# Reshaping a nanobody against Culicoides CSON003531

The starting design was a 112-residue nanobody, modelled against a mostly helical surface of the Culicoides protein CSON003531. All structures and binding effects described here were predicted by computer, and none was measured.

Target sequence, possibly a single domain: MEIRYQFIYLLALYFLNYLQHVHSGVSMDQLRQTGTLLRQSCQPKFKLTDEQADAIRDGAMPDYKEGKCYLNCLLEMLGVLKKGKILADKAIKTAETMLPPEMKDEFIAGINICKDIPLGKDACENALIIAKCAIDNIPQFFLP

Starting nanobody: EVQLVESGGGLVQAGGSLRLSCVASGIDSISALMAWYRQPPGNERDWVATIVGDNGAYADSVKGRFTVSRDNAKNTLYLQMNSLEPEDTATYYCWDQDEQIWGQGTLVTVSS

Modelled complex:
């Protein structure tokens, strides 16, 4: 039911963007291309195969150390995680600055849910916990 | 205080080239993720290019004409703009992801 409202809303914004020549389409292209660049930077550091990185992109959360540390690398480069801790204020500011209006409220709500999730002492394990929380609480969250 | 200062803007004829610079001060190094945006007169700010490490990505409207690059020893981000069109007229801003700050902007005017 709520997916239908989001779909209709996105179609309306897409149509308005076509009429105005700017906005949402460019922002989604920016997000996709930025994700590709982040993967290019982080994937070789942990020697992930393309199959491993593709599985993580597709939502299969890793149960092995290198995949967890890859997640940490992605989140640290976005400035939303540092030394195993969520930088909630920076994550919110990034969402406010870089996301289309139709996405930002849901991302910010999800960040506010996930900022208080219990974390341990291992930065890579914490990145996995945060990534799982984001997938569960942010509609249209995706990894590159 | 961390500051970004853009420079290199000016008036150029269509088909010409400009190289923009964005110099950071008050930090040891610029972030791995930096970006260029532009704001055409009377319009909203638009994404132009992003760099992560040494790899760049571009908006469709500038792909093939603009190149983003960096010199970490100088704490400087560059935008090489070739084959300029009147539609490229805008104030150009750089963005540092880690510091989450904008520069003051540099005006590029492309005349026909």
């Amino acid at each position: 039911m709520e997916i239908r409202y989001q779909f209709i809303y996105l179609l309306a914004l897409y149509f308005l963007n076509y009429l105005q020549h700017v906005h949402s389409g460019v922002s989604m292209d920016q997000l996709r291309q930025t994700g590709t660049l982040l993967r290019q930077s982080c994937q070789p550091k942990f020697k992930l195969t393309d199959e491993q990185a593709d599985a993580i992109r597709d939502g299969a959360m890793p149960d092995y150390k290198e995949g967890k540390c890859y997640l940490n690398c992605l989140l640290e480069m976005l400035g939303v995680l540092k030394k195993g801790k969520i930088l909630a204020d920076k994550a919110i500011k990034t969402a406010e600055t870089m996301l289309p209006p139709e996405m930002k409220d849901e991302f910010i709500a999800g960040i506010n849910i996930c900022k208080d999730i219990p974390l341990g002492k291992d930065a890579c394990e914490n990145a996995l916990i945060i990534a799982k929380c984001a997938i569960d609480n942010i509609p249209q969250f995706f990894l590159p | 205080e961390v500051q970004l200062v853009e420079s290199g803007g000016g008036l150029v004829q269509a088909g010409g080239s400009l190289r923009l610079s964005c110099v950071a001060s008050g930090i040891d190094s610029i972030s791995a993720l930096m970006a260029w945006y532009r704001q055409p007169p009377g319009n909203e700010r638009d994404w132009v290019a992003t760099i992560v490490g040494d790899n760049g990505a571009y908006a469709d409207s500038v792909k093939g004409r603009f190149t983003v690059s960096r010199d970490n020893a100088k704490n400087t981000l560059y935008l090489q703009m070739n084959s300029l069109e009147p539609e490229d007229t805008a104030t150009y801003y750089c963005w540092d992801q880690d510091e989450q700050i904008w520069g003051q902007g540099t005006l590029v005017t492309v005349s026909s």

Residues are numbered sequentially along each chain, without an antibody numbering scheme. The binder's CDR2 loop gathered Thr50, Val52 and Ala57 around target Leu37, with Val52 also reaching target Leu38 and Met77. In CDR3, Gln97, Asp98 and Gln100 made hydrogen bonds among target Leu78, Lys90, Lys93 and Thr94. The framework took part too: binder Tyr37 and Trp47 met target Gln30, while binder Trp102 joined CDR3's Trp95 against target Thr97.

## Gly56 to Trp, Tyr58 to Ile

The first candidate changed binder glycine 56 to tryptophan and tyrosine 58 to isoleucine. Gly56 had grazed target Leu37, and Tyr58's backbone had hydrogen-bonded to target Gln33.

The predicted effect was negative. Despite new packing elsewhere, the backbone bond disappeared, and the bulky tryptophan still only grazed Leu37.

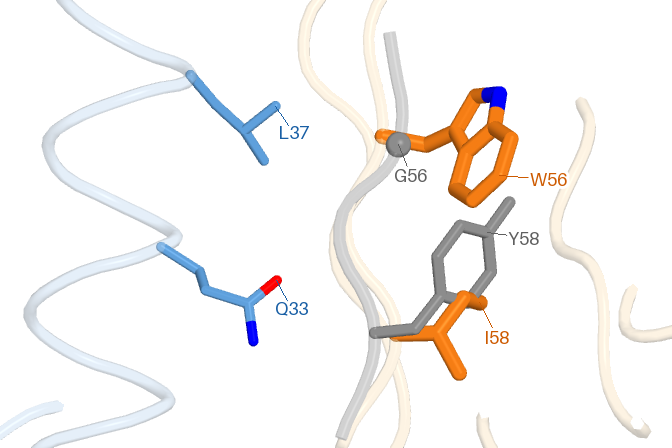
Tyrosine 58 to isoleucine and glycine 56 to tryptophan, with old side chains gray, new ones orange, and target Gln33 and Leu37 blue. The close-ups each come from a single predicted structure, whose polar contacts are dashed; the discussion ignores those that don't recur across predictions.

## Thr50 to Lys, Asn55 to Thr

Next came threonine 50 to lysine and asparagine 55 to threonine. Thr50 had rested on target Leu37, while Asn55 brushed target Leu37 and Gln40.

This candidate came out far behind in the prediction, with no reliable pose. A long, charged lysine may fit poorly beside the leucine.

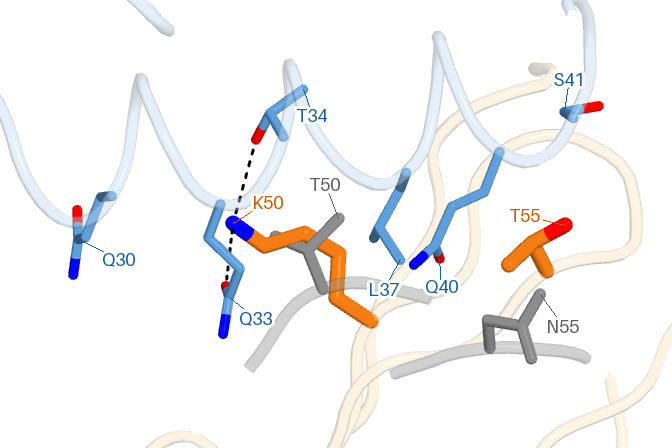
Threonine 50 to lysine and asparagine 55 to threonine, with target Thr34, Leu37 and Gln40.

## Leu33 to Phe, Ala57 to Gly

Leucine 33 to phenylalanine, in CDR1, was paired with alanine 57 to glycine. Leu33 had only skimmed target Thr34, Leu38, Met77 and Leu78, while Ala57 lay against target Gln33 and Leu37.

The pair was superior by the score and was carried forward. Phe33 packed against target Thr34, Leu38 and Met98, while Gly57 kept only faint contact. The larger ring plausibly filled a mostly nonpolar patch, though its effect cannot be separated from glycine's.

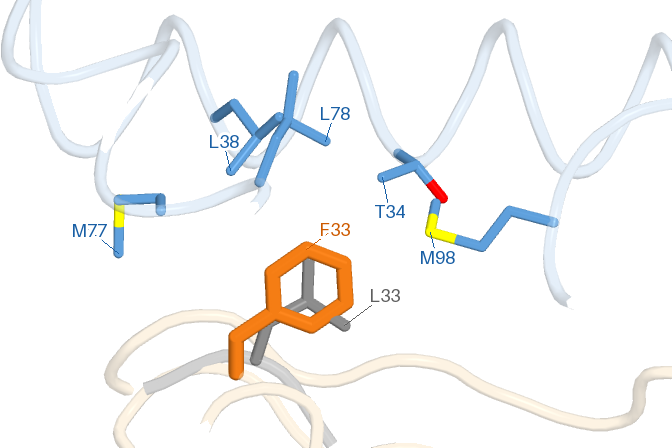
Leucine 33 to phenylalanine, with target Thr34, Leu38, Met77, Leu78 and Met98.

## Asn55 to Tyr, Gly56 to Thr

This candidate took asparagine 55 to tyrosine and glycine 56 to threonine. Both old residues had lightly touched target Leu37, and Asn55 also target Gln40.

It was a better predicted binder and became the best design so far. Tyr55 settled against target Leu37 and Gln40, Thr56 stayed peripheral, and binder Gln97 gained packing on target Met98. Tyrosine's ring and hydroxyl may suit this partly polar surface, although neither substitution was tested alone.

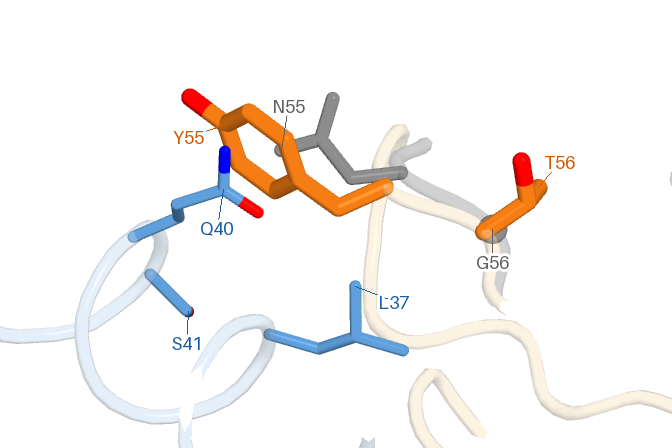
Asparagine 55 to tyrosine and glycine 56 to threonine, with target Leu37, Gln40 and Ser41.

## Gly57 to Trp, Gln97 to Tyr, Asp98 to Gln

Three substitutions came together: glycine 57 to tryptophan, glutamine 97 to tyrosine and aspartate 98 to glutamine. Gly57 had skimmed target Gln33 and Leu37. Gln97 had hydrogen-bonded to the target's Thr94 and Leu78 backbone, and Asp98's backbone to target Lys90.

The predicted effect was strongly negative. No dependable pose emerged, perhaps because two large rings crowded the interface.

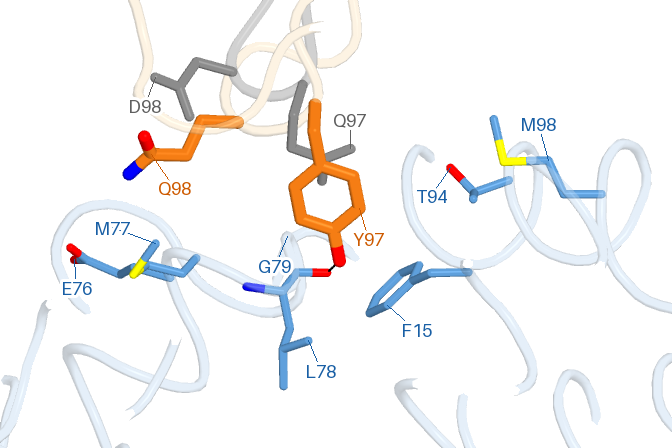
Glutamine 97 to tyrosine and aspartate 98 to glutamine, with target Leu78, Thr94 and Met98.

## Phe33 to Ser, Tyr55 to Ile, Thr56 to Val

Phenylalanine 33 to serine accompanied tyrosine 55 to isoleucine and threonine 56 to valine. Phe33 had by now covered target Thr34, Leu38, Met77 and Met98. Tyr55 had leaned on target Leu37 and Gln40, with Thr56 at the leucine's edge.

The result was a far poorer predicted binder and could not be placed confidently. Removing both rings probably cost useful packing.

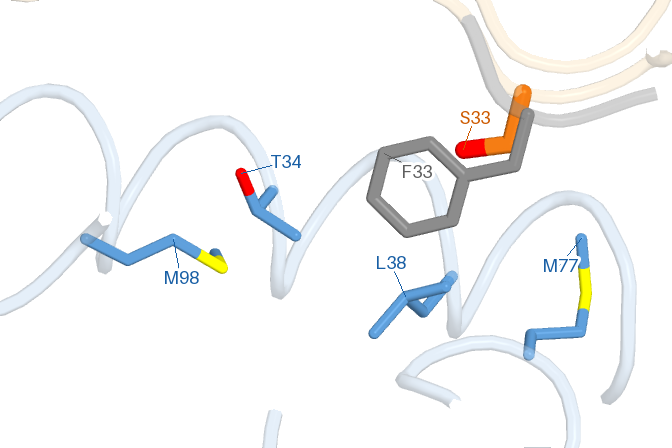
Phenylalanine 33 to serine, with target Thr34, Leu38, Met77 and Met98.

## Tyr55 to Gly, Gln97 to Glu

Tyrosine 55 to glycine changed the residue on target Leu37 and Gln40, and glutamine 97 to glutamate the one contacting target Leu78, Thr94 and Met98.

By the score, this was far inferior. Gly55 scarcely reached the target, and Glu97 kept only the Thr94 bond. Binder Phe33 and Val52 also lost some packing. Glycine offers no side chain, and glutamate's charge may be costly among nonpolar neighbours.

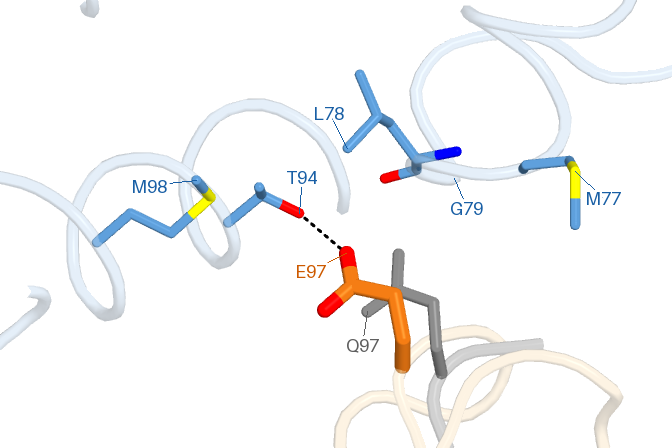
Glutamine 97 to glutamate, with target Leu78, Thr94 and Met98.

## Phe33 to Tyr, Gly57 to Ala, Tyr58 to Ser

Here the substitutions were phenylalanine 33 to tyrosine, glycine 57 to alanine and tyrosine 58 to serine. Phe33 had occupied the target's Leu38 and methionine patch, while the other two bordered target Gln33.

The prediction put this candidate far behind. Ala57 regained its packing and Ser58 kept the backbone bond, but Tyr33 lost target Met77, and binder Tyr55 slid from target Leu37 toward Ser41. The patch may tolerate an added hydroxyl poorly.

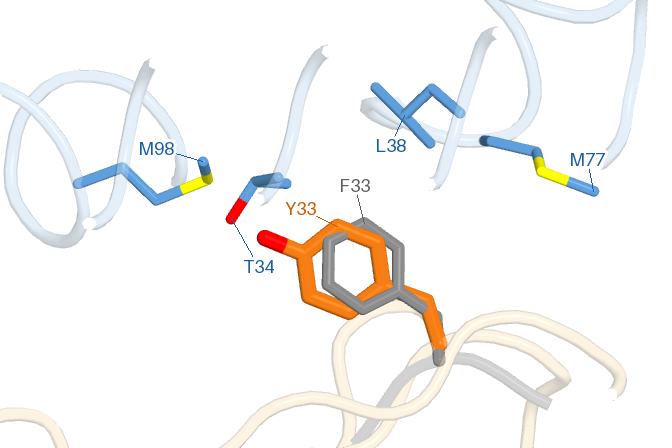
Phenylalanine 33 to tyrosine, with target Thr34, Leu38, Met77 and Met98.

## Phe33 to Asn, Tyr58 to Trp, Ala59 to Tyr

This candidate combined phenylalanine 33 to asparagine, tyrosine 58 to tryptophan and alanine 59 to tyrosine. Phe33 had sat on the same patch, Tyr58 had bonded to target Gln33, and Ala59 had grazed target Asp29.

It was much inferior by the score, and its pose was uncertain. As with serine, a smaller polar residue at position 33 is a plausible cause.

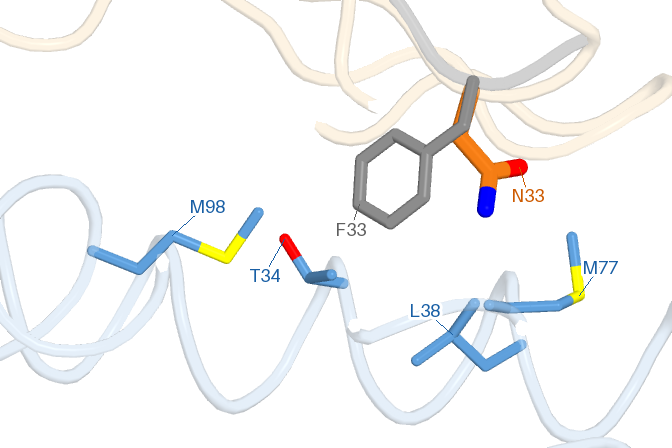
Phenylalanine 33 to asparagine, laid onto the earlier design's pose, with target Thr34, Leu38, Met77 and Met98.

## Gly57 to Ile, Gln97 to Ser

Glycine 57 to isoleucine came with glutamine 97 to serine. The glycine had lain near target Gln33 and Leu37, and the glutamine had bridged target Leu78 and Thr94.

A large negative predicted effect followed, with no convincing pose. Isoleucine may have crowded the target helix, or serine may have been too small to reach Leu78.

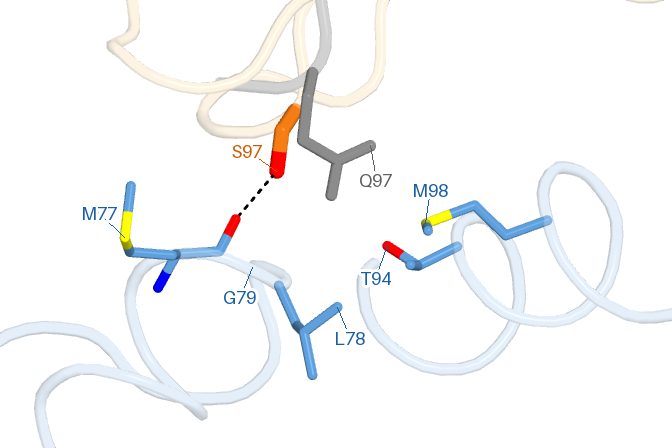
Glutamine 97 to serine, with target Leu78, Thr94 and Met98.

## Tyr58 to Lys, Trp95 to Thr

The next pair was tyrosine 58 to lysine and tryptophan 95 to threonine. Tyr58's backbone had held target Gln33, and Trp95 had lain across target Lys93 and Thr97.

This made a much poorer predicted binder. Lys58 kept the backbone bond, but Thr95 made no lasting contact, and binder Gln97 lost its hydrogen bonds. A new salt bridge from binder Glu99 to target Lys90 did not compensate. The tryptophan may have braced CDR3.

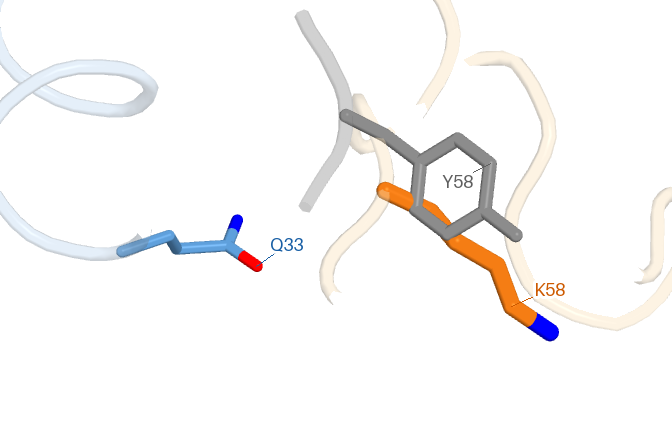
Tyrosine 58 to lysine, with target Gln33.

## Thr50 to Asp, Asp98 to Asn

Threonine 50 to aspartate altered a contact with target Leu37, and aspartate 98 to asparagine a residue whose backbone bonded to target Lys90.

The candidate fell far behind in the prediction. Asp50 traded its packing for a hydrogen bond to target Thr34. Asn98 kept its bond, but binder Phe33, Gln97 and Gln100 lost contacts. Together with the lysine result, this suggests that either charge suits position 50 poorly.

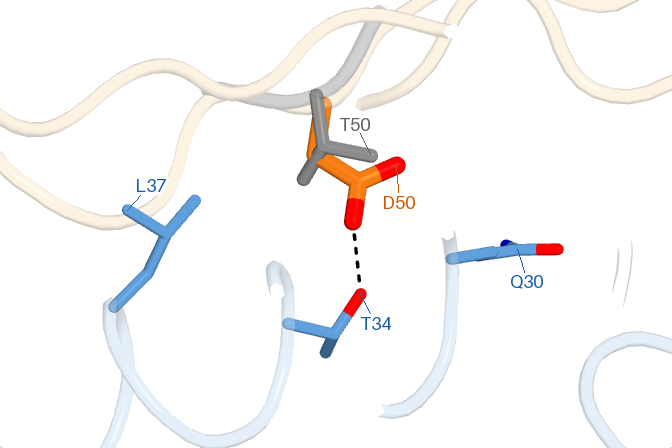
Threonine 50 to aspartate, with target Gln30, Thr34 and Leu37.

## Thr56 to Ser, Gly57 to Val

Threonine 56 to serine and glycine 57 to valine replaced two residues that only brushed target Leu37.

The predicted effect was sharply negative. Val57 packed against target Gln33 and Leu37, but binder Val52 lost target Leu38 and Met77. Bulk at position 57 may prop CDR2 away from more valuable contacts.

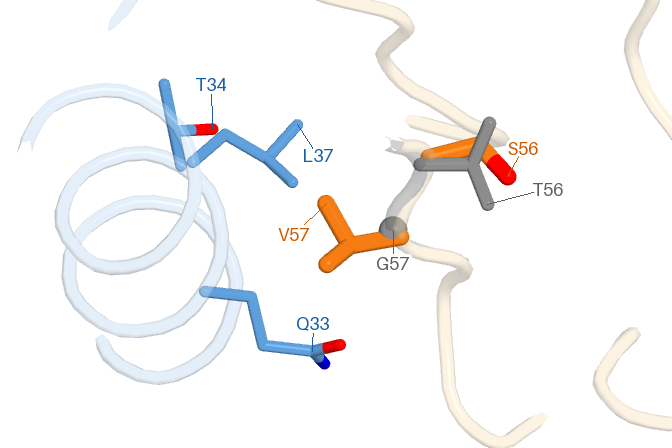
Glycine 57 to valine and threonine 56 to serine, with target Gln33, Thr34 and Leu37.

## Tyr55 to Lys, Gln100 to Arg

Tyrosine 55 to lysine was joined by glutamine 100 to arginine. Tyr55 had covered target Leu37 and Gln40, and Gln100 had hydrogen-bonded to target Lys90, Lys93 and Thr94.

The combination proved far inferior by the score. Lys55 kept the same partners, and Arg100 added bonds to the backbone of target Leu78 and Gly79. However, binder Phe33 lost target Met77 and Met98, and binder Trp95 lost target Lys93. That packing may have mattered more than the new bonds.

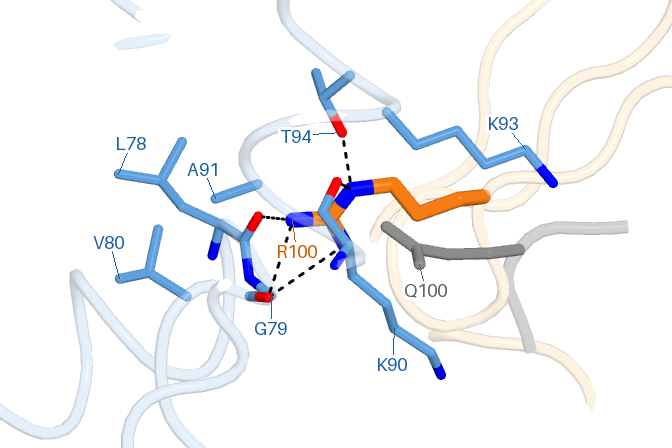
Glutamine 100 to arginine, with target Leu78, Gly79, Lys90, Lys93 and Thr94.

## Tyr55 to Asn, Asp98 to Glu

Tyrosine 55 to asparagine restored the original residue beside target Leu37 and Gln40, while aspartate 98 to glutamate lengthened the one bonded to target Lys90.

This was a poorer predicted binder. Both new residues kept those contacts, so the local picture explains little. Elsewhere, binder Trp95 and Gln100 lost contacts around target Lys90 and Lys93.

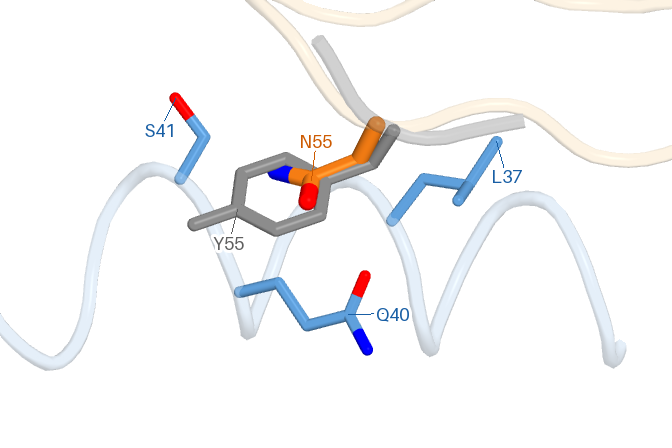
Tyrosine 55 to asparagine, with target Leu37, Gln40 and Ser41.

## Gly53 to Asp, Tyr58 to Trp, Gln97 to Val

This candidate changed glycine 53 to aspartate, tyrosine 58 to tryptophan and glutamine 97 to valine. Gly53 had lacked a steady partner, Tyr58 had bonded to target Gln33, and Gln97 had contacted target Leu78, Thr94 and Met98.

It came out ahead in the prediction, and all three substitutions were kept. Asp53 hydrogen-bonded to target Ser41 and formed a salt bridge with target Lys45. Trp58 retained the backbone bond, and Val97 packed against target Leu78. The new charge pair and nonpolar fit may have outweighed the lost hydrogen bonds, though no single substitution can claim the gain.

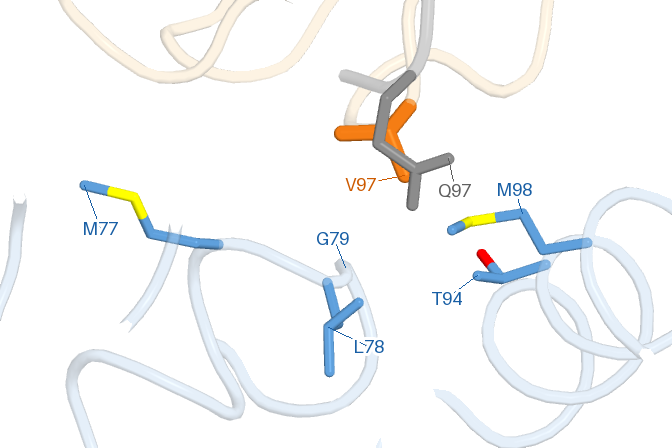
Glutamine 97 to valine, with target Leu78, Thr94 and Met98.

## The final design

That last candidate was the best overall, far superior to the start by the score. It carried the new residues Phe33, Asp53, Tyr55, Thr56, Gly57, Trp58 and Val97, and its interface was predicted with confidence.

Final nanobody: EVQLVESGGGLVQAGGSLRLSCVASGIDSISAFMAWYRQPPGNERDWVATIVDDYTGWADSVKGRFTVSRDNAKNTLYLQMNSLEPEDTATYYCWDVDEQIWGQGTLVTVSS

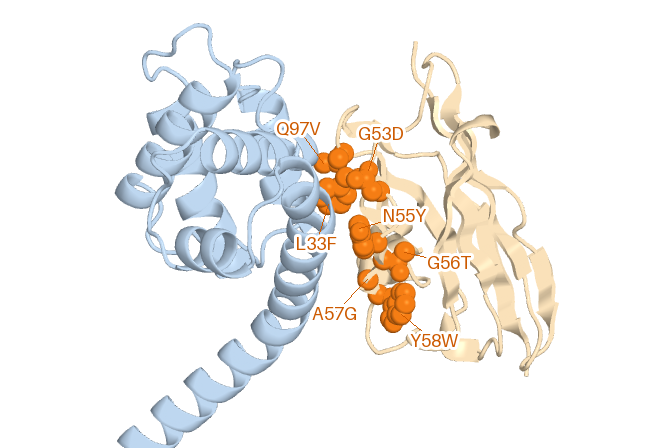
The final complex, with the target pale blue, the binder pale orange and the substituted side chains as orange spheres.

## What this target wants

The predictions favor nonpolar packing across target Leu37, Leu38, Leu78 and Met98. On the binder, that means phenylalanine at 33, compact uncharged residues at 50, 52 and 97, and tyrosine at 55. Binder Trp95 and Trp102 extend the packing over target Thr97.

Around that core, they favor an acid at binder position 53 facing target Ser41 and Lys45, and glutamine at 100 bonding to target Thr94. Binder positions 58 and 98 bond through their backbones, so their side-chain preferences are less clear.

Because substitutions always came in groups, these preferences are inferences. The predictions argue against polar groups at binder position 33, charge at 50, anything larger than glycine at 57, and shrinking Trp95. They also favor preserving the core packing over adding hydrogen bonds at its expense.